# Mutating a nanobody against a DUF721 domain-containing protein

The starting design is a 112-residue nanobody with no reliably defined position on its target, a DUF721 domain-containing protein from a Candidatus Saccharibacteria bacterium.

Target sequence: MTNSIADLLPKERFEEPSEVRIIKDFIWKNYQQTAKVSVHTTQIIIQVPSSALAGALRVHLHNLQQLCQTNKRLILRIGS

Starting nanobody: EVQLVESGGGLVQAGGSLRLSCVASGITLGGFGMAWYRQPPGNERDWVATIFDEILRYADSVKGRFTVSRDNAKNTLYLQMNSLEPEDTATYYCWDLKHPIWGQGTLVTVSS

Computed backbone of the complex, before any changes:
Amino acid sequence: MTNSIADLLPKERFEEPSEVRIIKDFIWKNYQQTAKVSVHTTQIIIQVPSSALAGALRVHLHNLQQLCQTNKRLILRIGS
Amino acid sequence: EVQLVESGGGLVQAGGSLRLSCVASGITLGGFGMAWYRQPPGNERDWVATIFDEILRYADSVKGRFTVSRDNAKNTLYLQMNSLEPEDTATYYCWDLKHPIWGQGTLVTVSS
Repeated sequence: MTNSIADLLPKERFEEPSEVRIIKDFIWKNYQQTAKVSVHTTQIIIQVPSSALAGALRVHLHNLQQLCQTNKRLILRIGS
Repeated sequence: EVQLVESGGGLVQAGGSLRLSCVASGITLGGFGMAWYRQPPGNERDWVATIFDEILRYADSVKGRFTVSRDNAKNTLYLQMNSLEPEDTATYYCWDLKHPIWGQGTLVTVSS
């Protein structure tokens, strides 16, 4: 991935941090659900539509953290 | 019934190589994400590697020595372990991120 072109094409066109895209993709591919994901200084908030989905995701938070290459805490919240 | 069966473990000298296999039944391995964990004797289970889609991540202790791959036609996840050290001695488990069920694991013993 080059510094200029690759940064402009895939990530810049969506204007989402890569953590947001990875988490949304994970949730969509595994559960066919959408989530709101926001990145903050020390945490990433994952807002999901049901307690069932939150419970399912809880066992995967460490793997999601590793996929995102982040040391931020991943926080699950229920809500649309 | 969902089952994950690990195999390929054994006794190997330090510096040696092994390839572990994880065969799934009852589910199709694919883009759902899979992980490898290991449990050293008398210790907690440690994360080793995760694969999701084209994304591969490794624990620092195994980077450059271990490689995860999969064969979708055989519904199999692999862990290639090179340059093995005694600290790699553990029971190795695969883990399906969608169906979080543990199998029996496969024991790897690395002798000095």

All structures and binding outcomes here are computed predictions, not measurements. Residues are numbered sequentially along each chain, not by an antibody scheme. Each round mutates the best design so far, the incumbent, and is compared with it.

## Round 1: G31D

G31D, in CDR1, is predicted to be neutral. Aspartate adds a negative charge where there was no side chain, but neither version settles on the target. The starting design remains the incumbent.

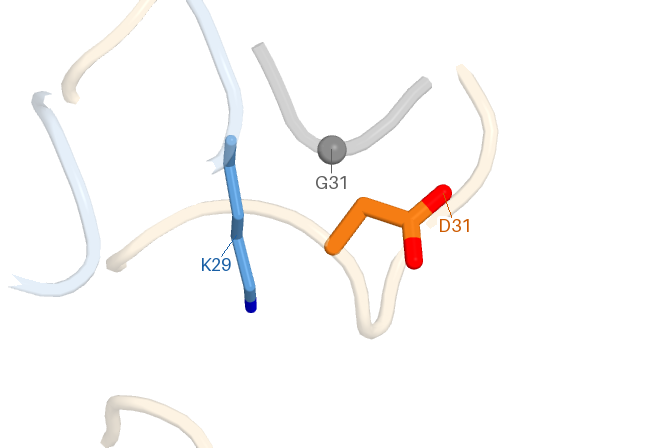
G31D beside target Lys29, with the old residue in gray, the new one in orange and the target's residues in blue. Here and below, any dashes link polar atoms that lie close in one sampled model; the description keeps to bonds found in a majority of the models.

## Round 2: A35V and F52A

A35V in CDR1 and F52A in CDR2 together rank worse. One adds a little bulk and the other removes an aromatic ring. With no dependable binding geometry, neither can be singled out.

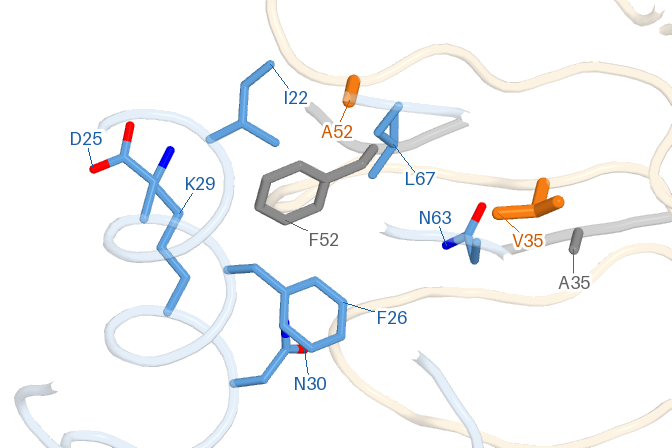
F52A and A35V, with target residues including Phe26, Lys29 and Leu67.

## Round 3: W95Y and K98N

The CDR3 pair W95Y and K98N is expected to hurt. The loop gets a smaller aromatic group and loses a positive charge, while the nanobody's placement stays uncertain.

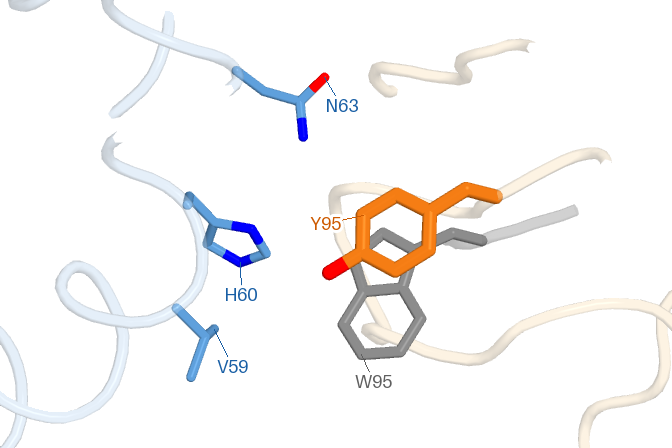
W95Y with target Val59, His60 and Asn63.

## Round 4: I55F and P100R

Combining I55F in CDR2 with P100R in CDR3 scores below the incumbent. An aromatic ring replaces a branched chain, and a flexible cation replaces rigid proline. There are no trustworthy contacts to explain the decline.

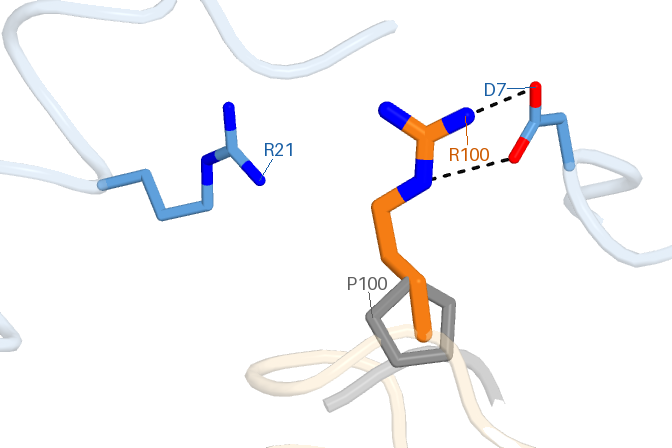
P100R near target Asp7 and Arg21, with the old binder superimposed on the new pose.

## Round 5: F52W and D96E

F52W in CDR2 and D96E in CDR3 are predicted to be deleterious. Both enlarge a side chain while keeping its character, and the complex remains ill defined.

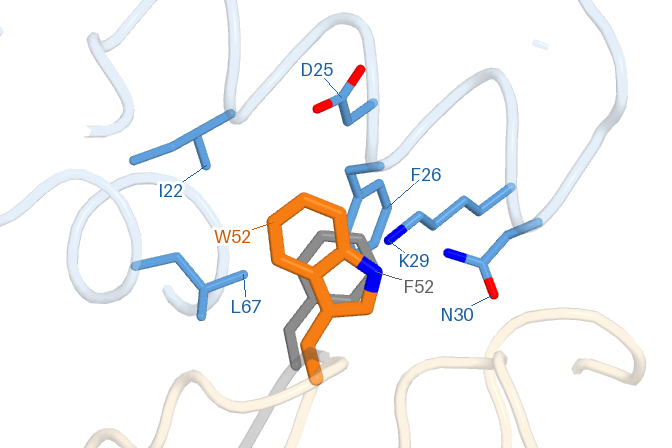
F52W among target residues including Asp25, Phe26 and Lys29.

## Round 6: T50N and R57D

With T50N and R57D in CDR2, the design ranks worse. The first exchanges a hydroxyl-bearing side chain for an amide and the second reverses a charge. Again no clear interface emerges.

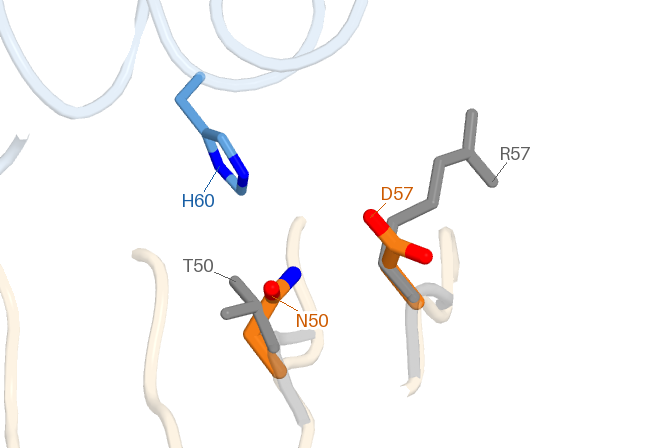
R57D and T50N with target His60, the old binder overlaid on the new pose.

## Round 7: G31L and L97S

G31L in CDR1 with L97S in CDR3 scores level with the incumbent. One loop gains a hydrophobic group and the other loses one, without fixing the nanobody in place. The starting design is kept.

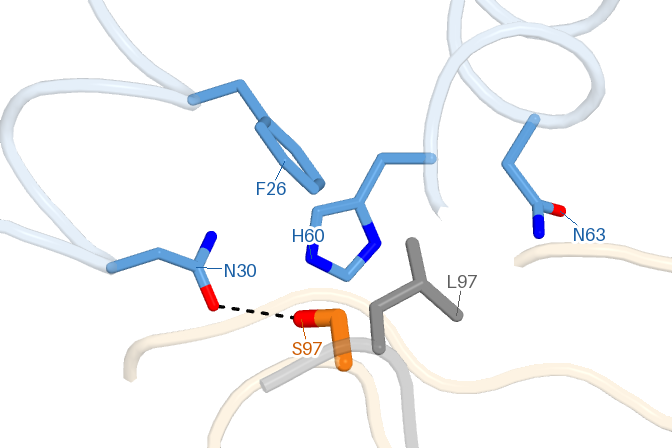
L97S with target Phe26, Asn30, His60 and Asn63.

## Round 8: F52Y and P100G

F52Y in CDR2 and P100G in CDR3 are predicted to diminish binding. They add a hydroxyl to the ring and loosen the backbone, respectively, but the model is too uncertain to show which matters.

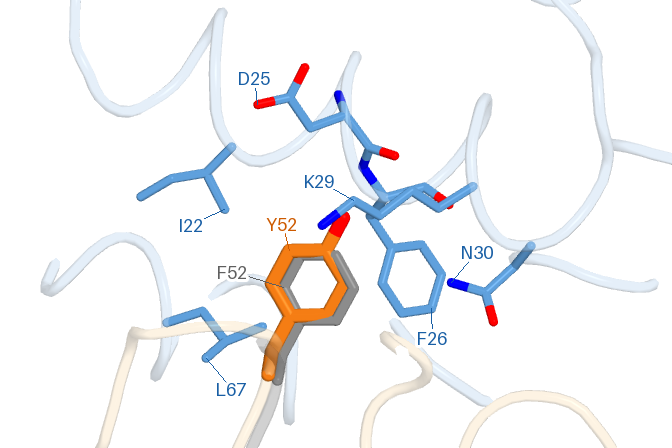
F52Y beside target residues including Asp25, Phe26 and Lys29.

## Round 9: I55L and L97M

I55L in CDR2 and L97M in CDR3 rank better, and the nanobody now takes a well-defined position. Its Leu55 rests against target Ile22 and Leu67. Its Met97 lies against target Phe26, His60 and Asn63, and hydrogen bonds through its backbone to His60.

Both mutations preserve hydrophobicity but change shape. Leucine branches farther from the backbone than isoleucine, and unbranched methionine can bend between rings. A closer fit is a plausible explanation, though the credit cannot be divided. Both are carried forward.

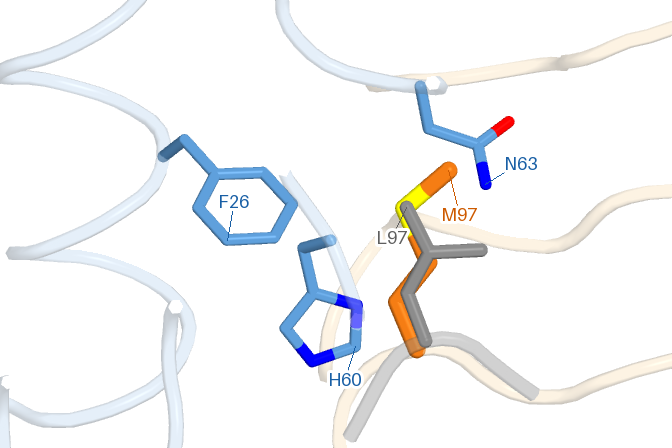
L97M with target Phe26, His60 and Asn63.

## Round 10: P100F

P100F, in CDR3, is predicted to boost binding. Proline only grazes target His60, whereas phenylalanine reaches Tyr31, Ala56, Val59 and His60, a largely aromatic and aliphatic patch that suits a nonpolar ring. Backbone hydrogen bonds also appear from binder Gly33 to target Asn30 and from binder Met97 to target Tyr31, suggesting that the loops seat more closely.

This mutation is made alone, so the gain is its own. Phe100 joins the incumbent.

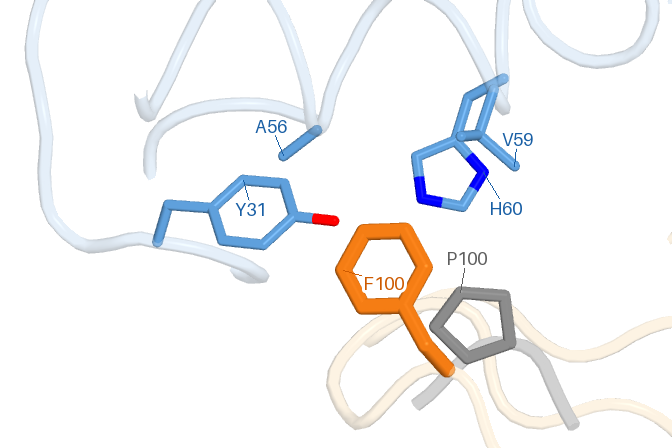
P100F with target Tyr31, Ala56, Val59 and His60.

## Round 11: G31D and D53S

G31D in CDR1 and D53S in CDR2 are expected to help. Before, binder Asp53 forms a salt bridge with target Lys29, which Gly31 hardly reaches. Afterward, Asp31 lies against the lysine and takes over the salt bridge, while Ser53 hydrogen bonds to it.

The lysine thus has polar partners in both loops. G31D alone was neutral in round 1, so any benefit from it probably depends on Ser53 or on the mutations adopted since. Both are retained.

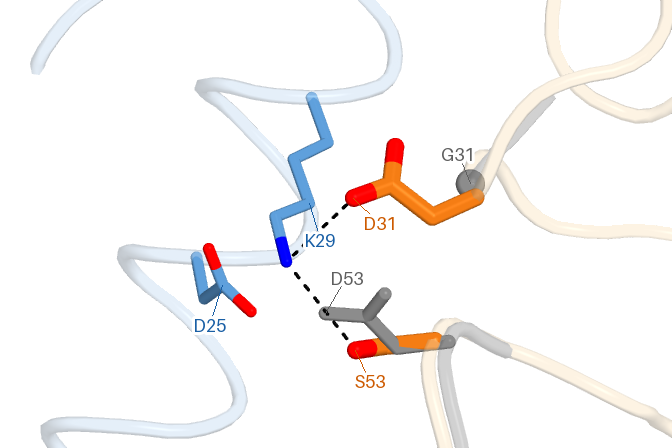
D53S and G31D with target Asp25 and Lys29.

## Round 12: G33N and F100N

G33N in CDR1 and F100N in CDR3 score far below the incumbent. Binder Gly33's backbone hydrogen bond to target Asn30 disappears, and Asn33 finds no lasting partner. Asn100 gives up the phenylalanine's packing and merely brushes target Asn30 and Tyr31. Binder Asp31 also loses target Lys29, and binder Phe32 loses target Asn30.

A small amide is a poor substitute for a ring on this patch, and a side chain at position 33 may disturb CDR1. Either could contribute, and both are discarded.

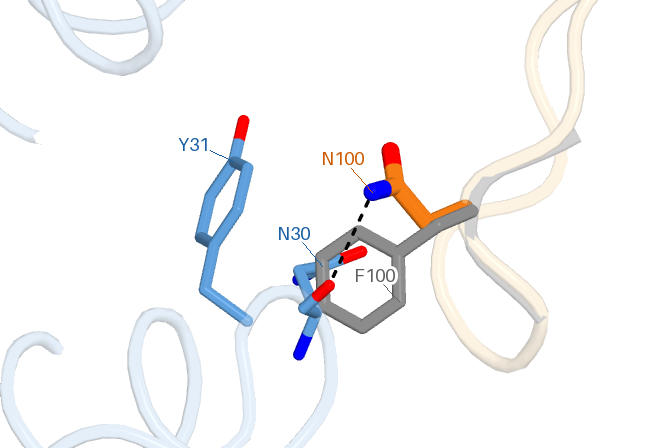
F100N near target Asn30 and Tyr31, with the old binder superimposed on the new pose.

## Round 13: D31I and R57L

D31I in CDR1 and R57L in CDR2 are predicted to be strongly deleterious, and the binding geometry becomes uncertain. In the incumbent, Asp31 pairs with target Lys29. Binder Arg57 lies along target Gln66, Leu67 and Gln69 and hydrogen bonds to the backbone of Gln66 and Leu67. Hydrocarbon side chains can make none of these polar bonds, which likely explains the drop. The incumbent stands.

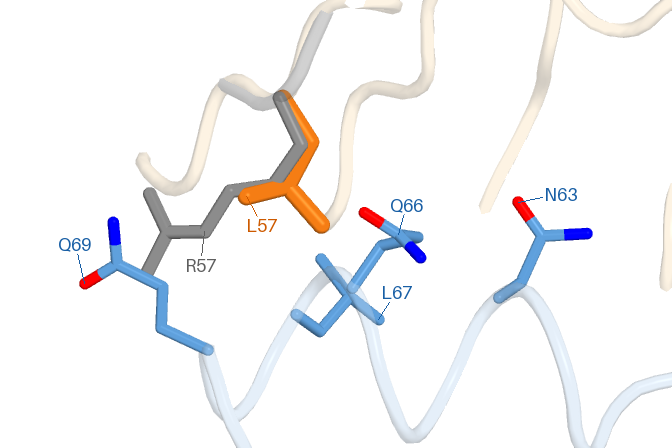
R57L with target Asn63, Gln66, Leu67 and Gln69, the variant overlaid on the earlier design's pose.

## Round 14: G33Q and M97K

G33Q in CDR1 with M97K in CDR3 ranks far worse, leaving no dependable placement. Lysine resembles methionine in length but would bring a charge to the site formed by target Phe26, His60 and Asn63. Glutamine adds bulk where the binder's backbone meets target Asn30. Both replacements of Gly33 accompany large declines, although neither is tested alone. This pair is dropped.

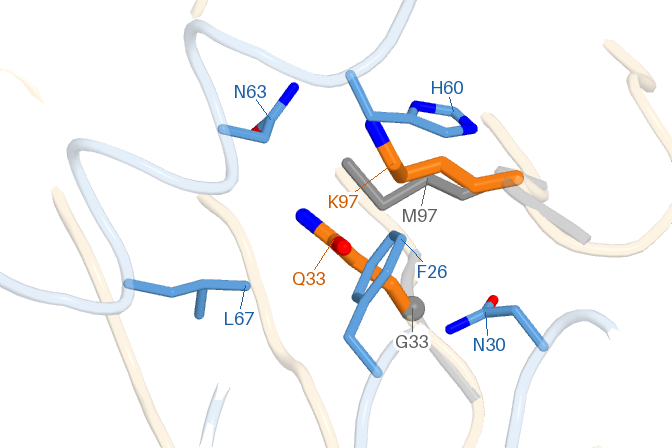
M97K and G33Q with target residues including Phe26, Asn30 and His60, the variant overlaid on the earlier design's pose.

## Round 15: F32A and S53H

F32A in CDR1 and S53H in CDR2 are expected to hurt considerably. Binder Phe32 rests on target Asn30, which alanine scarcely reaches. His53 leans on target Lys29 without serine's hydrogen bond. Losing that bond, or nearly all the bulk at position 32, may be responsible. Neither mutation is kept.

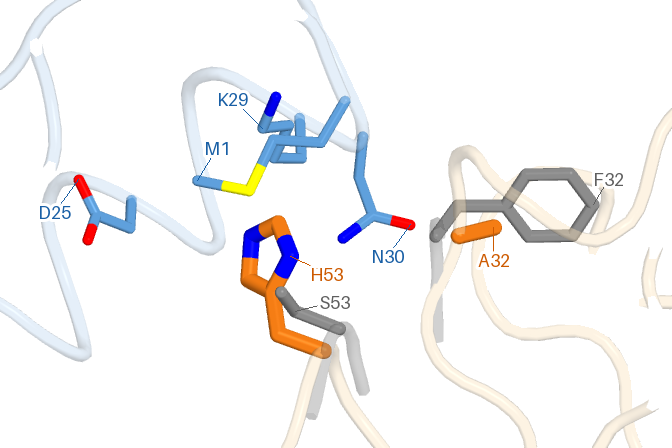
S53H and F32A with target residues including Asp25, Lys29 and Asn30.

## Round 16: F52L and W95S

F52L in CDR2 and W95S in CDR3 are predicted to be beneficial. Leu52 preserves phenylalanine's contacts with target Phe26, Lys29 and Leu67, giving up Asp25. Trp95 lies against target Val59 and His60, but Ser95 makes no persistent contact. Elsewhere, binder Arg57 gains a hydrogen bond to target Gln69, and binder Asp31 loses its salt bridge to target Lys29.

The contacts alone do not explain the gain, though smaller side chains may let the surfaces settle together. Both pass into the incumbent.

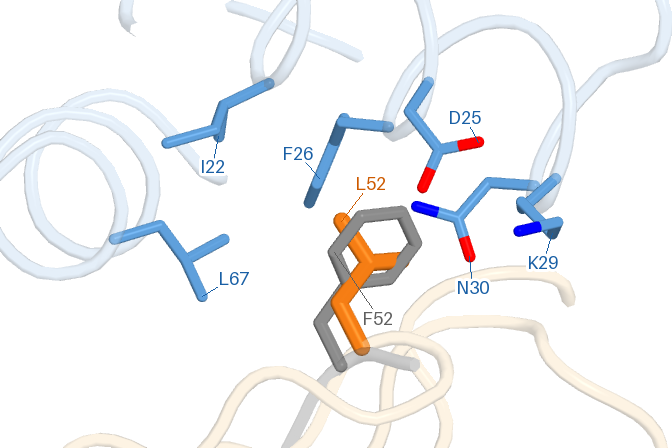
F52L with target residues including Phe26, Lys29 and Leu67.

## Round 17: F32I and L56I

F32I in CDR1 and L56I in CDR2 score above the incumbent. Ile32 only skims target Lys29 and Asn30, whereas phenylalanine packs against Asn30. Neither residue at position 56 holds a contact with the target. Binder Thr50 gains packing against target Asn63, while binder Lys98 loses target Asn30 and binder Phe100 loses target Tyr31 and Ala56.

The benefit has no obvious source in these contacts and may come from loop shape. Both isoleucines are carried forward.

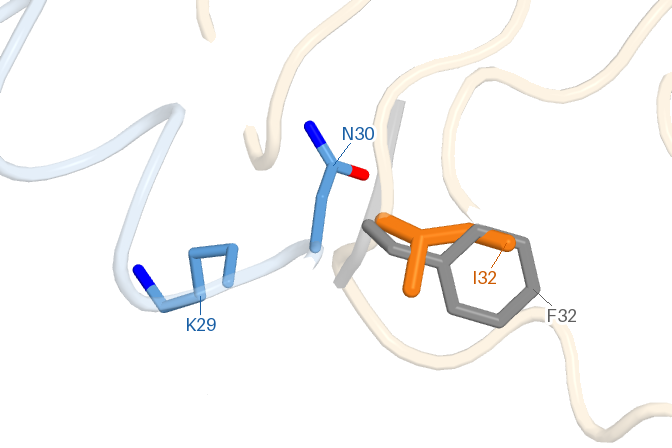
F32I with target Lys29 and Asn30.

## Round 18: S53A and L55Q

The CDR2 mutations S53A and L55Q are predicted to diminish binding sharply, and the nanobody's position becomes unclear. Alanine lacks the hydroxyl that bonds to target Lys29. Glutamine would place a polar amide where leucine meets target Ile22 and Leu67. Each removes a chemical match, so either may be at fault, and both are discarded.

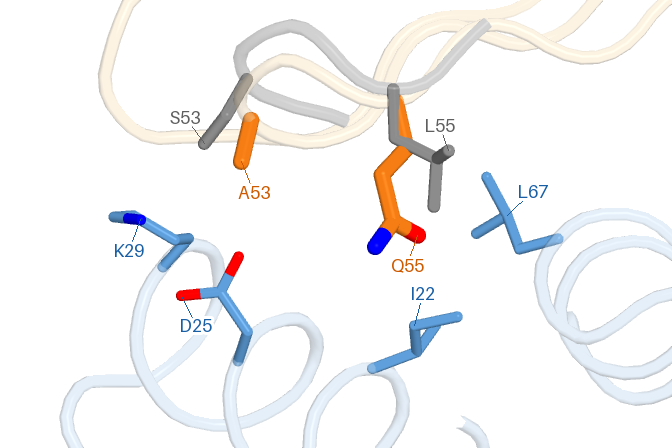
L55Q and S53A with target Ile22, Asp25, Lys29 and Leu67, the variant overlaid on the earlier design's pose.

## The resulting design

The best design comes from round 17. It carries G31D, F32I, F52L, D53S, I55L, L56I, W95S, L97M and P100F, ranks far better than the start, and has a well-defined predicted interface.

Final nanobody: EVQLVESGGGLVQAGGSLRLSCVASGITLGDIGMAWYRQPPGNERDWVATILSELIRYADSVKGRFTVSRDNAKNTLYLQMNSLEPEDTATYYCSDMKHFIWGQGTLVTVSS

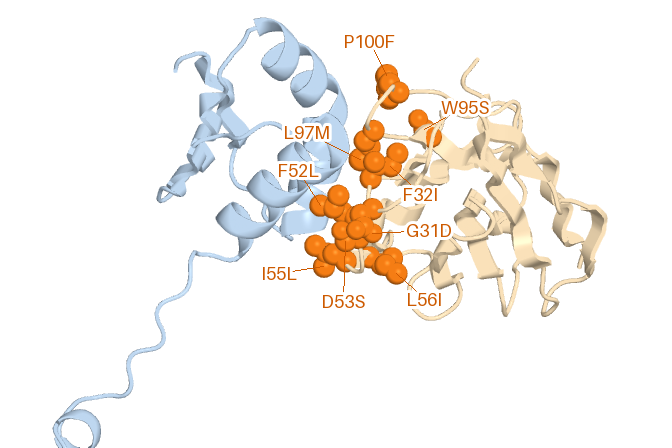
The whole final complex, with the target in pale blue, the binder in pale orange and the side chains that differ from the start as orange spheres.

## What this target wants from a binder

The predictions favor hydrophobic side chains of suitable shape against the target's helices. Binder Leu52 and Leu55 cover target Ile22, Phe26 and Leu67 between them. Flexible Met97 fits against target Phe26, His60 and Asn63, and aromatic Phe100 against Val59 and His60. Only Phe100 has its benefit shown in isolation.

Polar groups complete the modeled interface. Target Lys29 takes a hydrogen bond from binder Ser53 and packing from Asp31, whose salt bridge appears dispensable. Binder Arg57 bonds to target Gln69 and the backbone of Gln66 and Leu67. Binder Thr50 and the framework residues Tyr37 and Trp47 all hydrogen bond to target Asn63. Glycine at binder position 33 seems to leave room for a backbone bond to target Asn30.

The predictions argue against polar or charged replacements at binder positions 55, 97 and 100, added bulk at 33, alanine at 32, and loss of hydrogen bonding at 53 or 57, although each warning rests on paired mutations. Nor do they simply reward size, since the design improves when the rings at positions 32, 52 and 95 give way to isoleucine, leucine and serine.